Designing a minibinder against a DUF4258 protein

The target was a DUF4258 domain-containing protein from Peptostreptococcaceae. Its binding site combined the edge of a strand with neighbouring helices and loops.

Target sequence: MIESLAEKIIRKNFEEGNYEITTHAFERMNERMIDIDDVERCVVQGETIEFQKDIDTKDIKVLFQEDTEDIPEFYVVVKASYDMPSIVTVCRTDSEVWECIDNVLRRKERFRR

Starting minibinder, 76 residues: QEPVERVIGSGSYPVRLPGISDEEAERLIRWVEEIARRWLRPGERAVIMAWVEGNRLIIEVTTSRRRFIVPIELEQ

Predicted complex (target, then binder):
């Protein structure tokens, strides 16, 4: 699955309510005070800020930033699937790892690859 | 395998799911319910359905505004 297709499949499935939440992500949402409305809006409306491909499984993960006019304060990590995308985790933005340029999160160079 | 239906806030629900004890199933379903309840708008209701697929307990939450599932791996 290519990255641009993965993004489209994820957004479409979220619009249709066809996704799952891992127990890890469910716990993180509760701990970090990021509710299901925040997550759905983030995945459907937020900017894609990063693609991650697992070397072993070939899974593609897509990172979506908070849909906001301010500095995005969280992002959602979704594993792409032709069947049912899965929320892997939800993260509060760490300013030591991420910078914001033109309202879009970008991983700082020292944390890239 | 029979789905189990629960209305959040009902206080009472019979749970019989293959491959998992009643106590464990109730604990996991309540865990999802407690968290999902915090996400409901005032007056909003939710229905929780649960069933087993292979070695996974599938817990589905449906409200008037959305649907999602929380799959839980069952251990040994």

The target's strand ran through Tyr19, Glu20 and Ile21, while its helices presented hydrophobic Phe26, Met29 and Ile36, polar Thr23 and Asn30, and acidic Glu27, Asp37 and Glu40. The binder faced this surface mainly with its first helix and fourth strand.

All structures and changes in binding were computed, not measured. In each trial, a script made substitutions in the best binder so far, called the baseline.

1. Phenylalanine in place of Arg38, isoleucine in place of Arg41, histidine in place of Phe68 and glutamate in place of Pro71 made the binder far worse at holding the target, according to the prediction. The arginines had bonded to target Asn30 and Asp37, while Phe68, on the fourth strand, had nestled among target Tyr19, Ile21, Phe26 and Ile36. Histidine may have been too polar there, but no reliable pose emerged to show what happened.

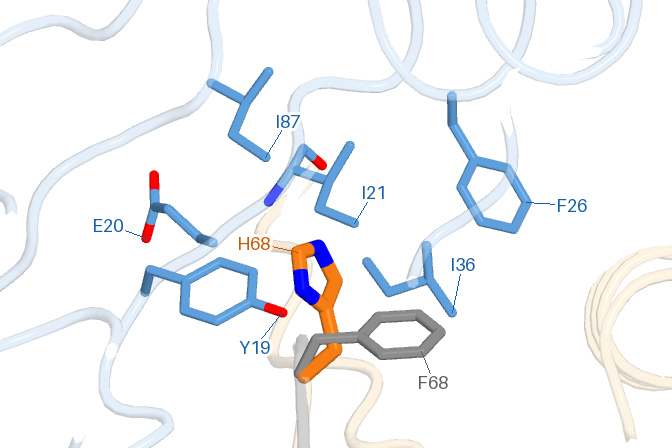
Histidine (orange) in place of Phe68 (gray), laid onto the earlier pose, with target residues including Tyr19, Ile21, Phe26 and Ile36 in blue. Each close-up shows one of several predicted models, with close polar atoms joined by dashes; a bond that most other predictions lack is treated as absent in the text.

2. With histidine in place of Pro14, phenylalanine in place of both Trp31 and Trp39, and lysine in place of Arg38, the modelled interaction suffered badly. Loop position 14 made no steady contact, and on the binder's helix Lys38 and Phe39 kept their predecessors' partners. Phe31 still met target Thr23 and Glu27 but lost Phe26, suggesting that a smaller ring covered this patch less well.

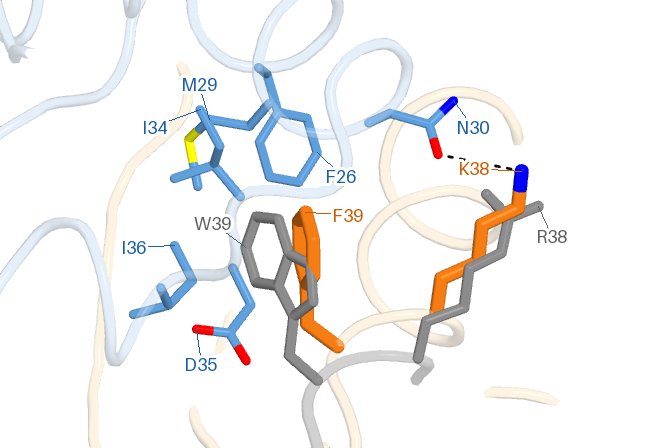
Phenylalanine in place of Trp39 and lysine in place of Arg38, with target Phe26, Met29, Asn30 and Ile36.

3. For predicted binding, glutamine in place of Arg66, histidine in place of Ile69 and threonine in place of Val70 were highly detrimental. These fourth-strand substitutions left the binder's placement uncertain. Arg66 had formed salt bridges with target Asp37 and Glu40, which neutral glutamine cannot do. Ile69 and Val70 had rested on target Met84 and Phe26, respectively, so added polarity may also have hurt.

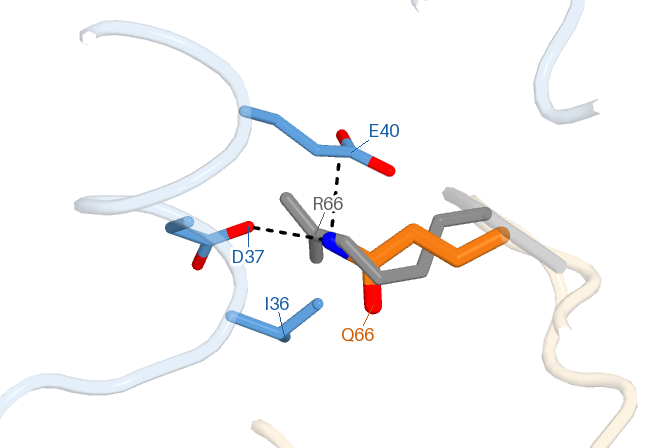
Glutamine in place of Arg66, with target Ile36, Asp37 and Glu40.

4. Incorporating tryptophan in place of Val32, leucine in place of Val70 and glutamine in place of Ile72 was expected to reduce affinity sharply. Both valines had touched target Phe26, from helix and strand, and Ile72 had lain against target Thr23. Larger side chains might have crowded Phe26, although there was no trustworthy complex to confirm it.

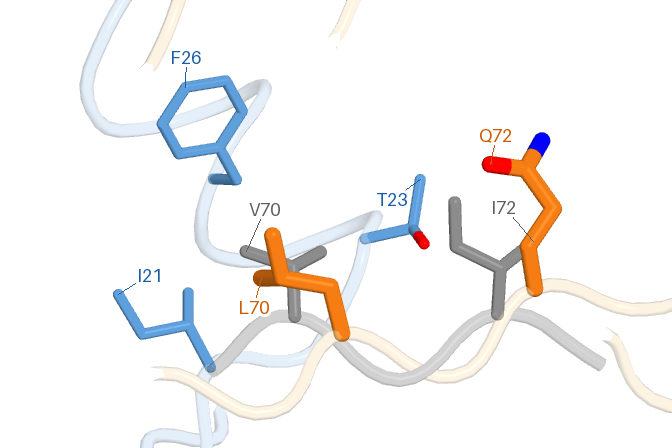
Leucine in place of Val70 and glutamine in place of Ile72, with target Ile21, Thr23 and Phe26.

5. Tyrosine in place of both Arg41 and Arg66, glutamine in place of Arg67 and aspartate in place of Pro71 seemed to diminish predicted affinity greatly. No clear binding arrangement emerged. The tyrosines removed charges that had paired with target Asp37 and Glu40, and aspartate replaced a residue that had touched target Glu20. A poorer charge match to this acidic surface was a plausible cause.

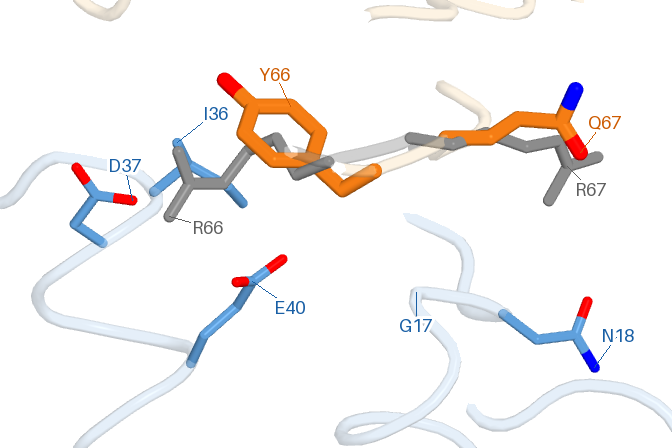
Tyrosine in place of Arg66 and glutamine in place of Arg67, with target Gly17, Asp37 and Glu40.

6. For leucine in place of both Ile35 and Pro71, histidine in place of Phe68 and asparagine in place of Val70, the forecast was much worse binding. Binder Ile35, Phe68 and Val70 had all gathered around target Phe26. The variant could not be placed reliably, but histidine and asparagine probably made poor partners for that nonpolar ring.

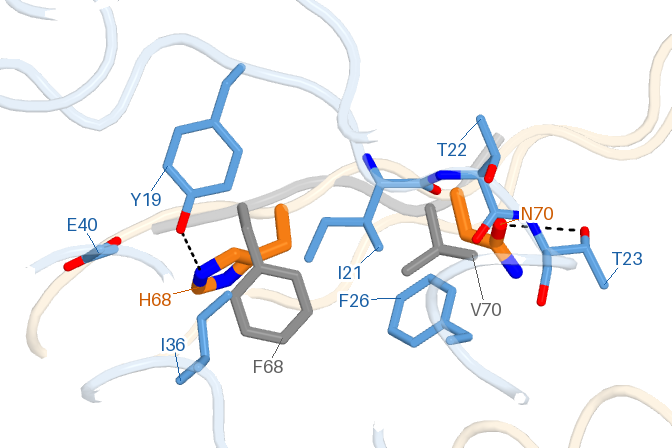
Histidine in place of Phe68 and asparagine in place of Val70, with target Tyr19, Ile21, Phe26 and Ile36.

7. According to the prediction, valine in place of both Ile8 and Ile59, with methionine in place of Ile58, made the binder better at holding the target. None of these isoleucines, in a loop and the third strand, had made steady target contact, and afterwards only Met58 grazed target Glu20. So faint a contact did not explain the gain, which may have come from adjusted packing within the binder. This variant became the baseline.

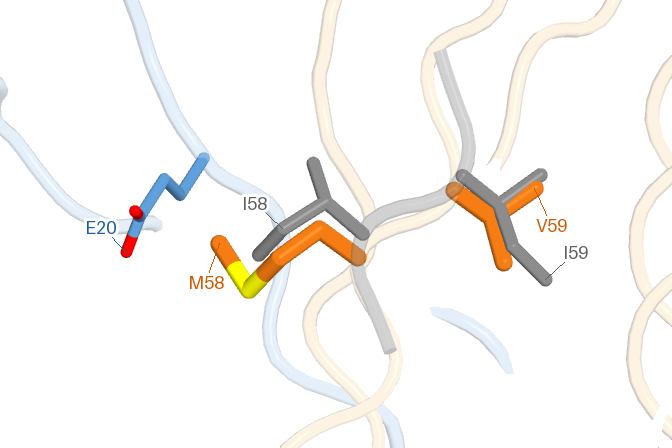
Methionine in place of Ile58 and valine in place of Ile59, with target Glu20.

8. With tyrosine in place of Ile35, methionine in place of Arg56 and serine in place of Arg67, the computed interaction suffered greatly. In the baseline, Arg56 only brushed target Glu20, Arg67 hydrogen-bonded to the backbone of target Gly17, and helical Ile35 sat against target Phe26 and Asn30. Tyrosine may have been too bulky and serine too short, but the new pose was too uncertain to tell.

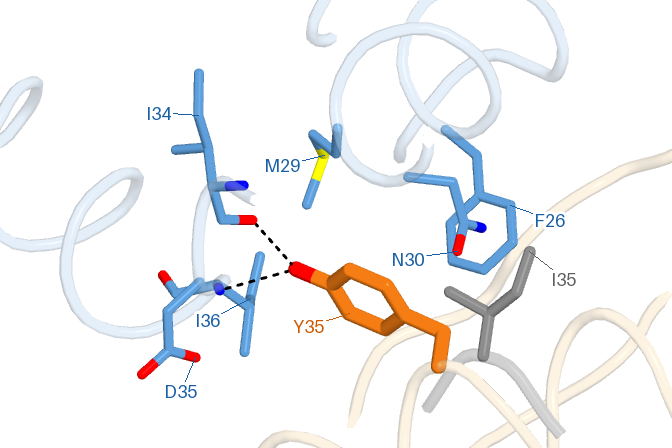
Tyrosine in place of Ile35, with target Phe26, Met29 and Asn30.

9. As far as modelled binding went, methionine in place of Arg66, serine in place of Pro71 and phenylalanine in place of Ile72 were strongly detrimental. Met66 still touched target Ile36 but lacked the salt bridges, and Phe72 stayed on target Thr23. Ser71 gained backbone hydrogen bonds to target Ile21 and Thr23, yet binder Trp31 lost target Thr23 and binder Phe68 lost target Phe26. The losses apparently outweighed the new bonds.

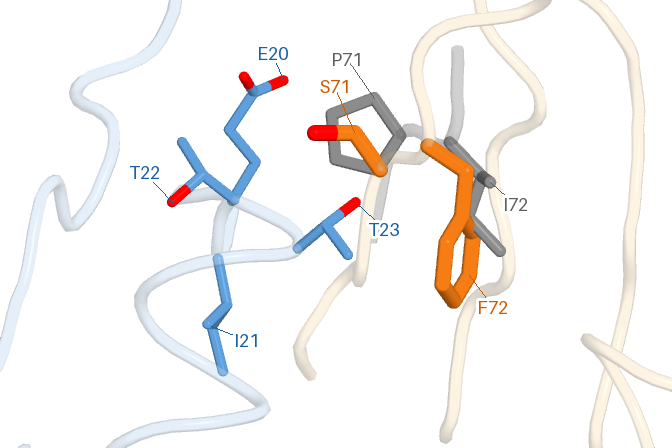
Serine in place of Pro71 and phenylalanine in place of Ile72, with target Glu20, Ile21 and Thr23.

10. Incorporating tyrosine in place of Arg65 and leucine in place of both Arg67 and Pro71 was predicted to reduce affinity steeply. Leu67 paired its backbone with target Gly17, and Leu71, which has the backbone NH that proline lacks, bonded to target Ile21 and Thr23. However, Arg65's salt bridge to target Asp37 vanished, and binder Phe68 and Ile72 came away from target Phe26 and Thr23. Extra backbone bonding again seemed insufficient compensation.

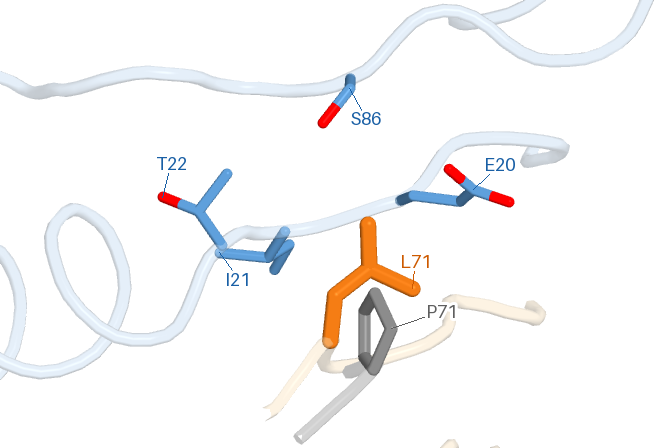
Leucine in place of Pro71, with target Glu20, Ile21 and Thr22.

11. Methionine in place of Ile35, phenylalanine in place of Trp39 and valine in place of Ile69 appeared to diminish computed affinity. Each new residue kept the old partners, which may explain why the drop was less severe than the earlier ones. Along the binder's helix, Arg38 gained packing against target Asn30 while Val32 lost target Phe26, hinting at a shifted fit.

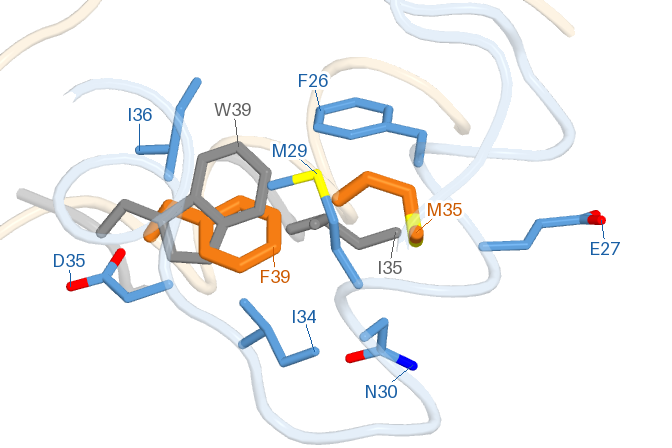
Phenylalanine in place of Trp39 and methionine in place of Ile35, with target Phe26, Met29, Asn30 and Ile36.

12. For histidine in place of Pro14, phenylalanine in place of Trp31 and isoleucine in place of Val70, the prediction was, in short, much worse binding. His14 stayed off the interface. Phe31 and Ile70 both touched target Phe26, but binder Phe68 no longer did, and Phe31 missed target Thr23 and Glu27. As in trial 2, phenylalanine covered only part of tryptophan's footprint, though both variants also carried His14, so the cause remained open.

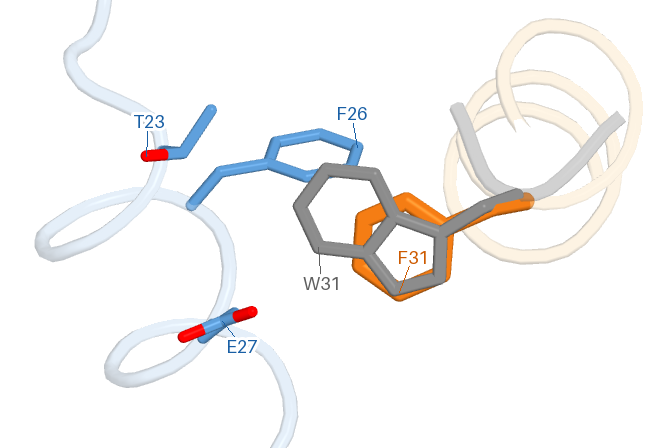
Phenylalanine in place of Trp31, with target Thr23, Phe26 and Glu27.

13. Threonine in place of Ile35, asparagine in place of Arg37, proline in place of Arg66 and tyrosine in place of Phe68 were predicted to make the binder far worse at holding the target. Binder Asn37 made no steady contact, while Thr35 kept target Phe26 and hydrogen-bonded to target Asn30. Pro66 touched only target Gly17, forfeiting the salt bridges, and Tyr68 lost target Phe26. Proline may also have distorted the fourth strand.

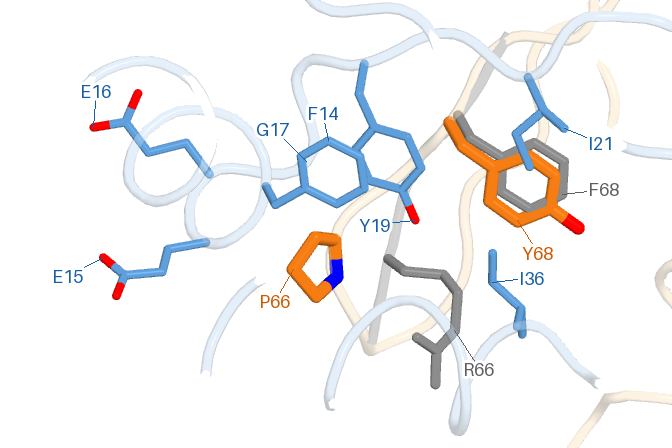
Tyrosine in place of Phe68 and proline in place of Arg66, with target Gly17, Tyr19, Ile21 and Ile36.

14. With tryptophan in place of Val32, leucine in place of Ile69 and phenylalanine in place of Pro71, the predicted interaction suffered severely. Ile69 had paired its backbone with target Tyr19 and Ile21, and leucine generally favors strands less than isoleucine does. As in trial 4, tryptophan might have crowded target Phe26. Neither idea could be checked without a dependable pose.

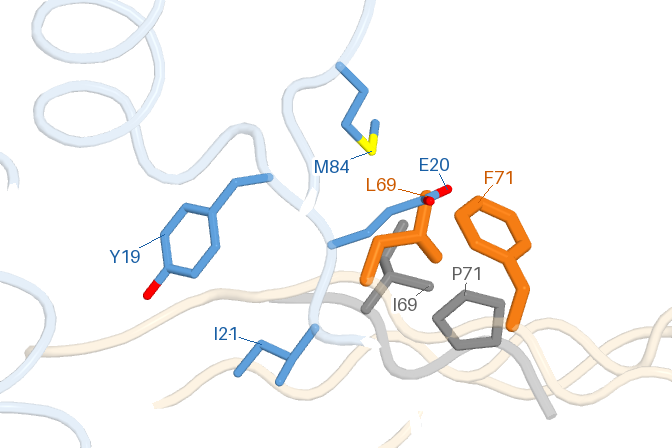
Phenylalanine in place of Pro71 and leucine in place of Ile69, laid onto the earlier pose, with target Tyr19, Glu20, Ile21 and Met84.

15. For computed binding, asparagine in place of both Arg65 and Val70, with aspartate in place of Ile69, was very detrimental. The complex was poorly defined, but the chemistry suggested several costs: a lost salt bridge to target Asp37, a polar residue where valine had met target Phe26, and a negative charge near target Glu20 and Met84.

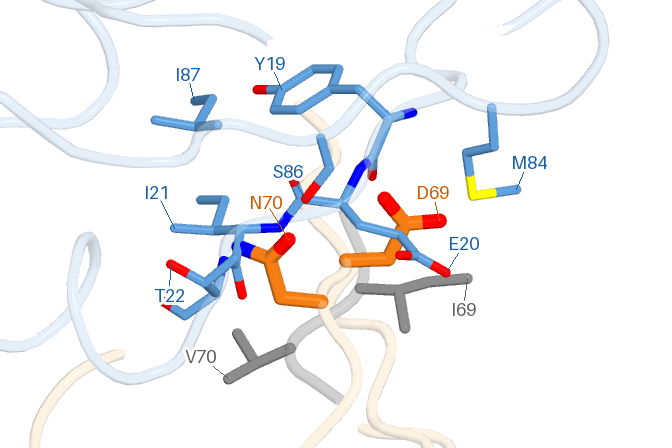
Aspartate in place of Ile69 and asparagine in place of Val70, laid onto the earlier pose, with target Tyr19, Glu20, Ile21 and Met84.

16. Incorporating proline in place of Trp31 and leucine in place of both Ile35 and Ile72 was expected to reduce affinity greatly. Trp31 had spread across target Thr23, Phe26 and Glu27, with the isoleucines packing nearby. Proline removed that broad ring and, unable to donate a backbone hydrogen bond, may have disrupted the helix. The new contacts could not be assigned with confidence.

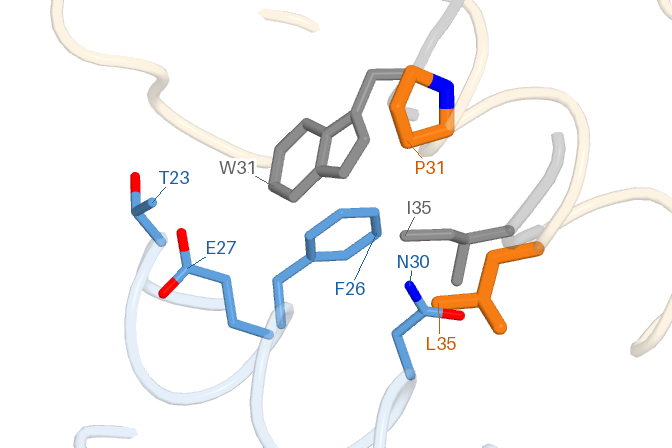
Proline in place of Trp31 and leucine in place of Ile35, with target Thr23, Phe26, Glu27 and Asn30.

17. Isoleucine in place of Arg65, with valine in place of each of Arg67, Ile69 and Ile72, seemed to diminish modelled affinity sharply. Val69 kept the strand pairing but lost target Met84, and Val72 still met target Thr23. Ile65 offered no salt bridge, Val67 merely skimmed target Gly17 and Tyr19, and binder Phe68 parted from target Phe26. Strand-favoring residues apparently could not make up for lost reach and charge.

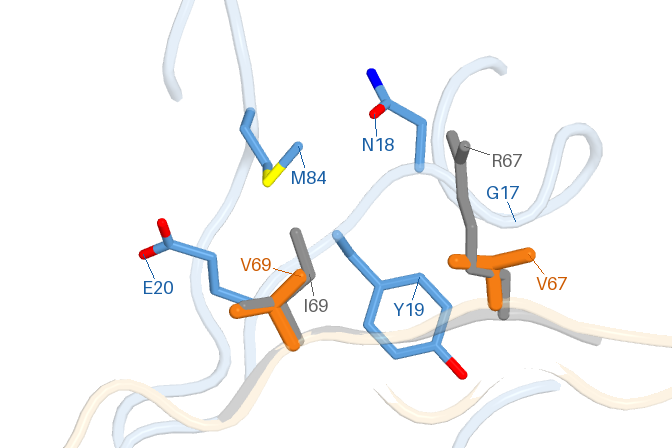
Valine in place of both Ile69 and Arg67, with target Gly17, Tyr19 and Met84.

18. For tyrosine in place of Pro3, arginine in place of Met49, serine in place of Thr63 and isoleucine in place of Leu74, the forecast was better binding. These positions, in loops and the second and third strands, had no lasting target contact before or after, so contacts offered no explanation. An effect on the binder's fold or overall charge was possible. The substitutions joined those from trial 7 in the baseline.

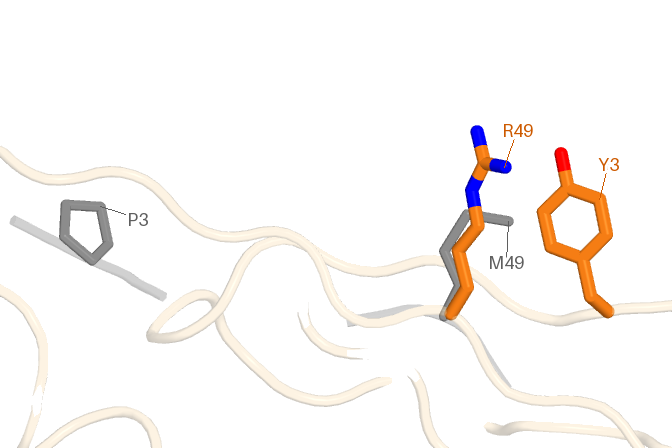
Tyrosine in place of Pro3 and arginine in place of Met49, with the old binder laid onto the new pose and no target residue close enough to draw.

19. According to the prediction, isoleucine in place of Val8, asparagine in place of Leu28, threonine in place of Ser63 and alanine in place of Ser64 left the binder about as good at holding the target. None contacted it steadily, although binder Arg66 gained packing against target Asp37. Positions 8 and 63 had reverted to their starting residues, hinting that neither was essential to the earlier gains. The baseline was kept.

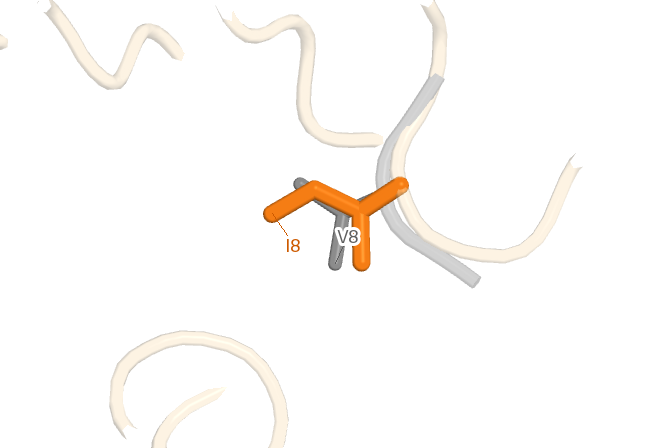
Isoleucine in place of Val8, with no target residue near enough to show.

The best design was that of trial 18, which included the substitutions of trial 7 and was predicted to bind far better than the start, with a confidently modelled interface.

Final sequence: QEYVERVVGSGSYPVRLPGISDEEAERLIRWVEEIARRWLRPGERAVIRAWVEGNRLMVEVTSSRRRFIVPIEIEQ

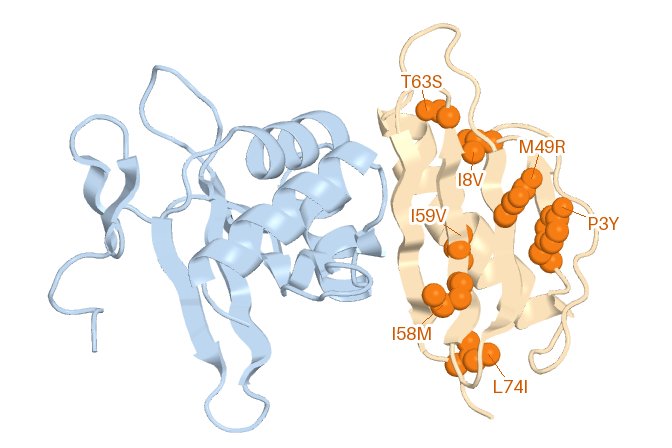
The final complex, with the target in pale blue, the binder in pale orange and side chains that differ from the start as orange spheres.

Because substitutions always came in groups, the preference at any single position remained an inference. Overall, the predictions favored a close hydrophobic fit around target Phe26: broad tryptophans at binder positions 31 and 39, compact valines at 32 and 70, isoleucine at 35 and phenylalanine at 68. Whenever position 68 was seen to lose target Phe26, the design fared far worse.

Along the target's strand, they favored binder Ile69 pairing with target Tyr19 and Ile21 while reaching Met84, followed by binder Pro71 and Ile72 against target Glu20 and Thr23. At the rim, they favored long, positive side chains: binder Arg41, Arg65 and Arg66 facing the target's Asp37 and Glu40 patch, and binder Arg38 and Arg67 hydrogen-bonding to target Asn30 and Gly17.

The predictions disfavored combinations that resized the residues around target Phe26 or made them polar, removed salt bridges, put new prolines into the contacting helix or strand, or traded packing for backbone hydrogen bonds. They favored keeping the main contact residues intact and seeking gains in the scaffold behind them.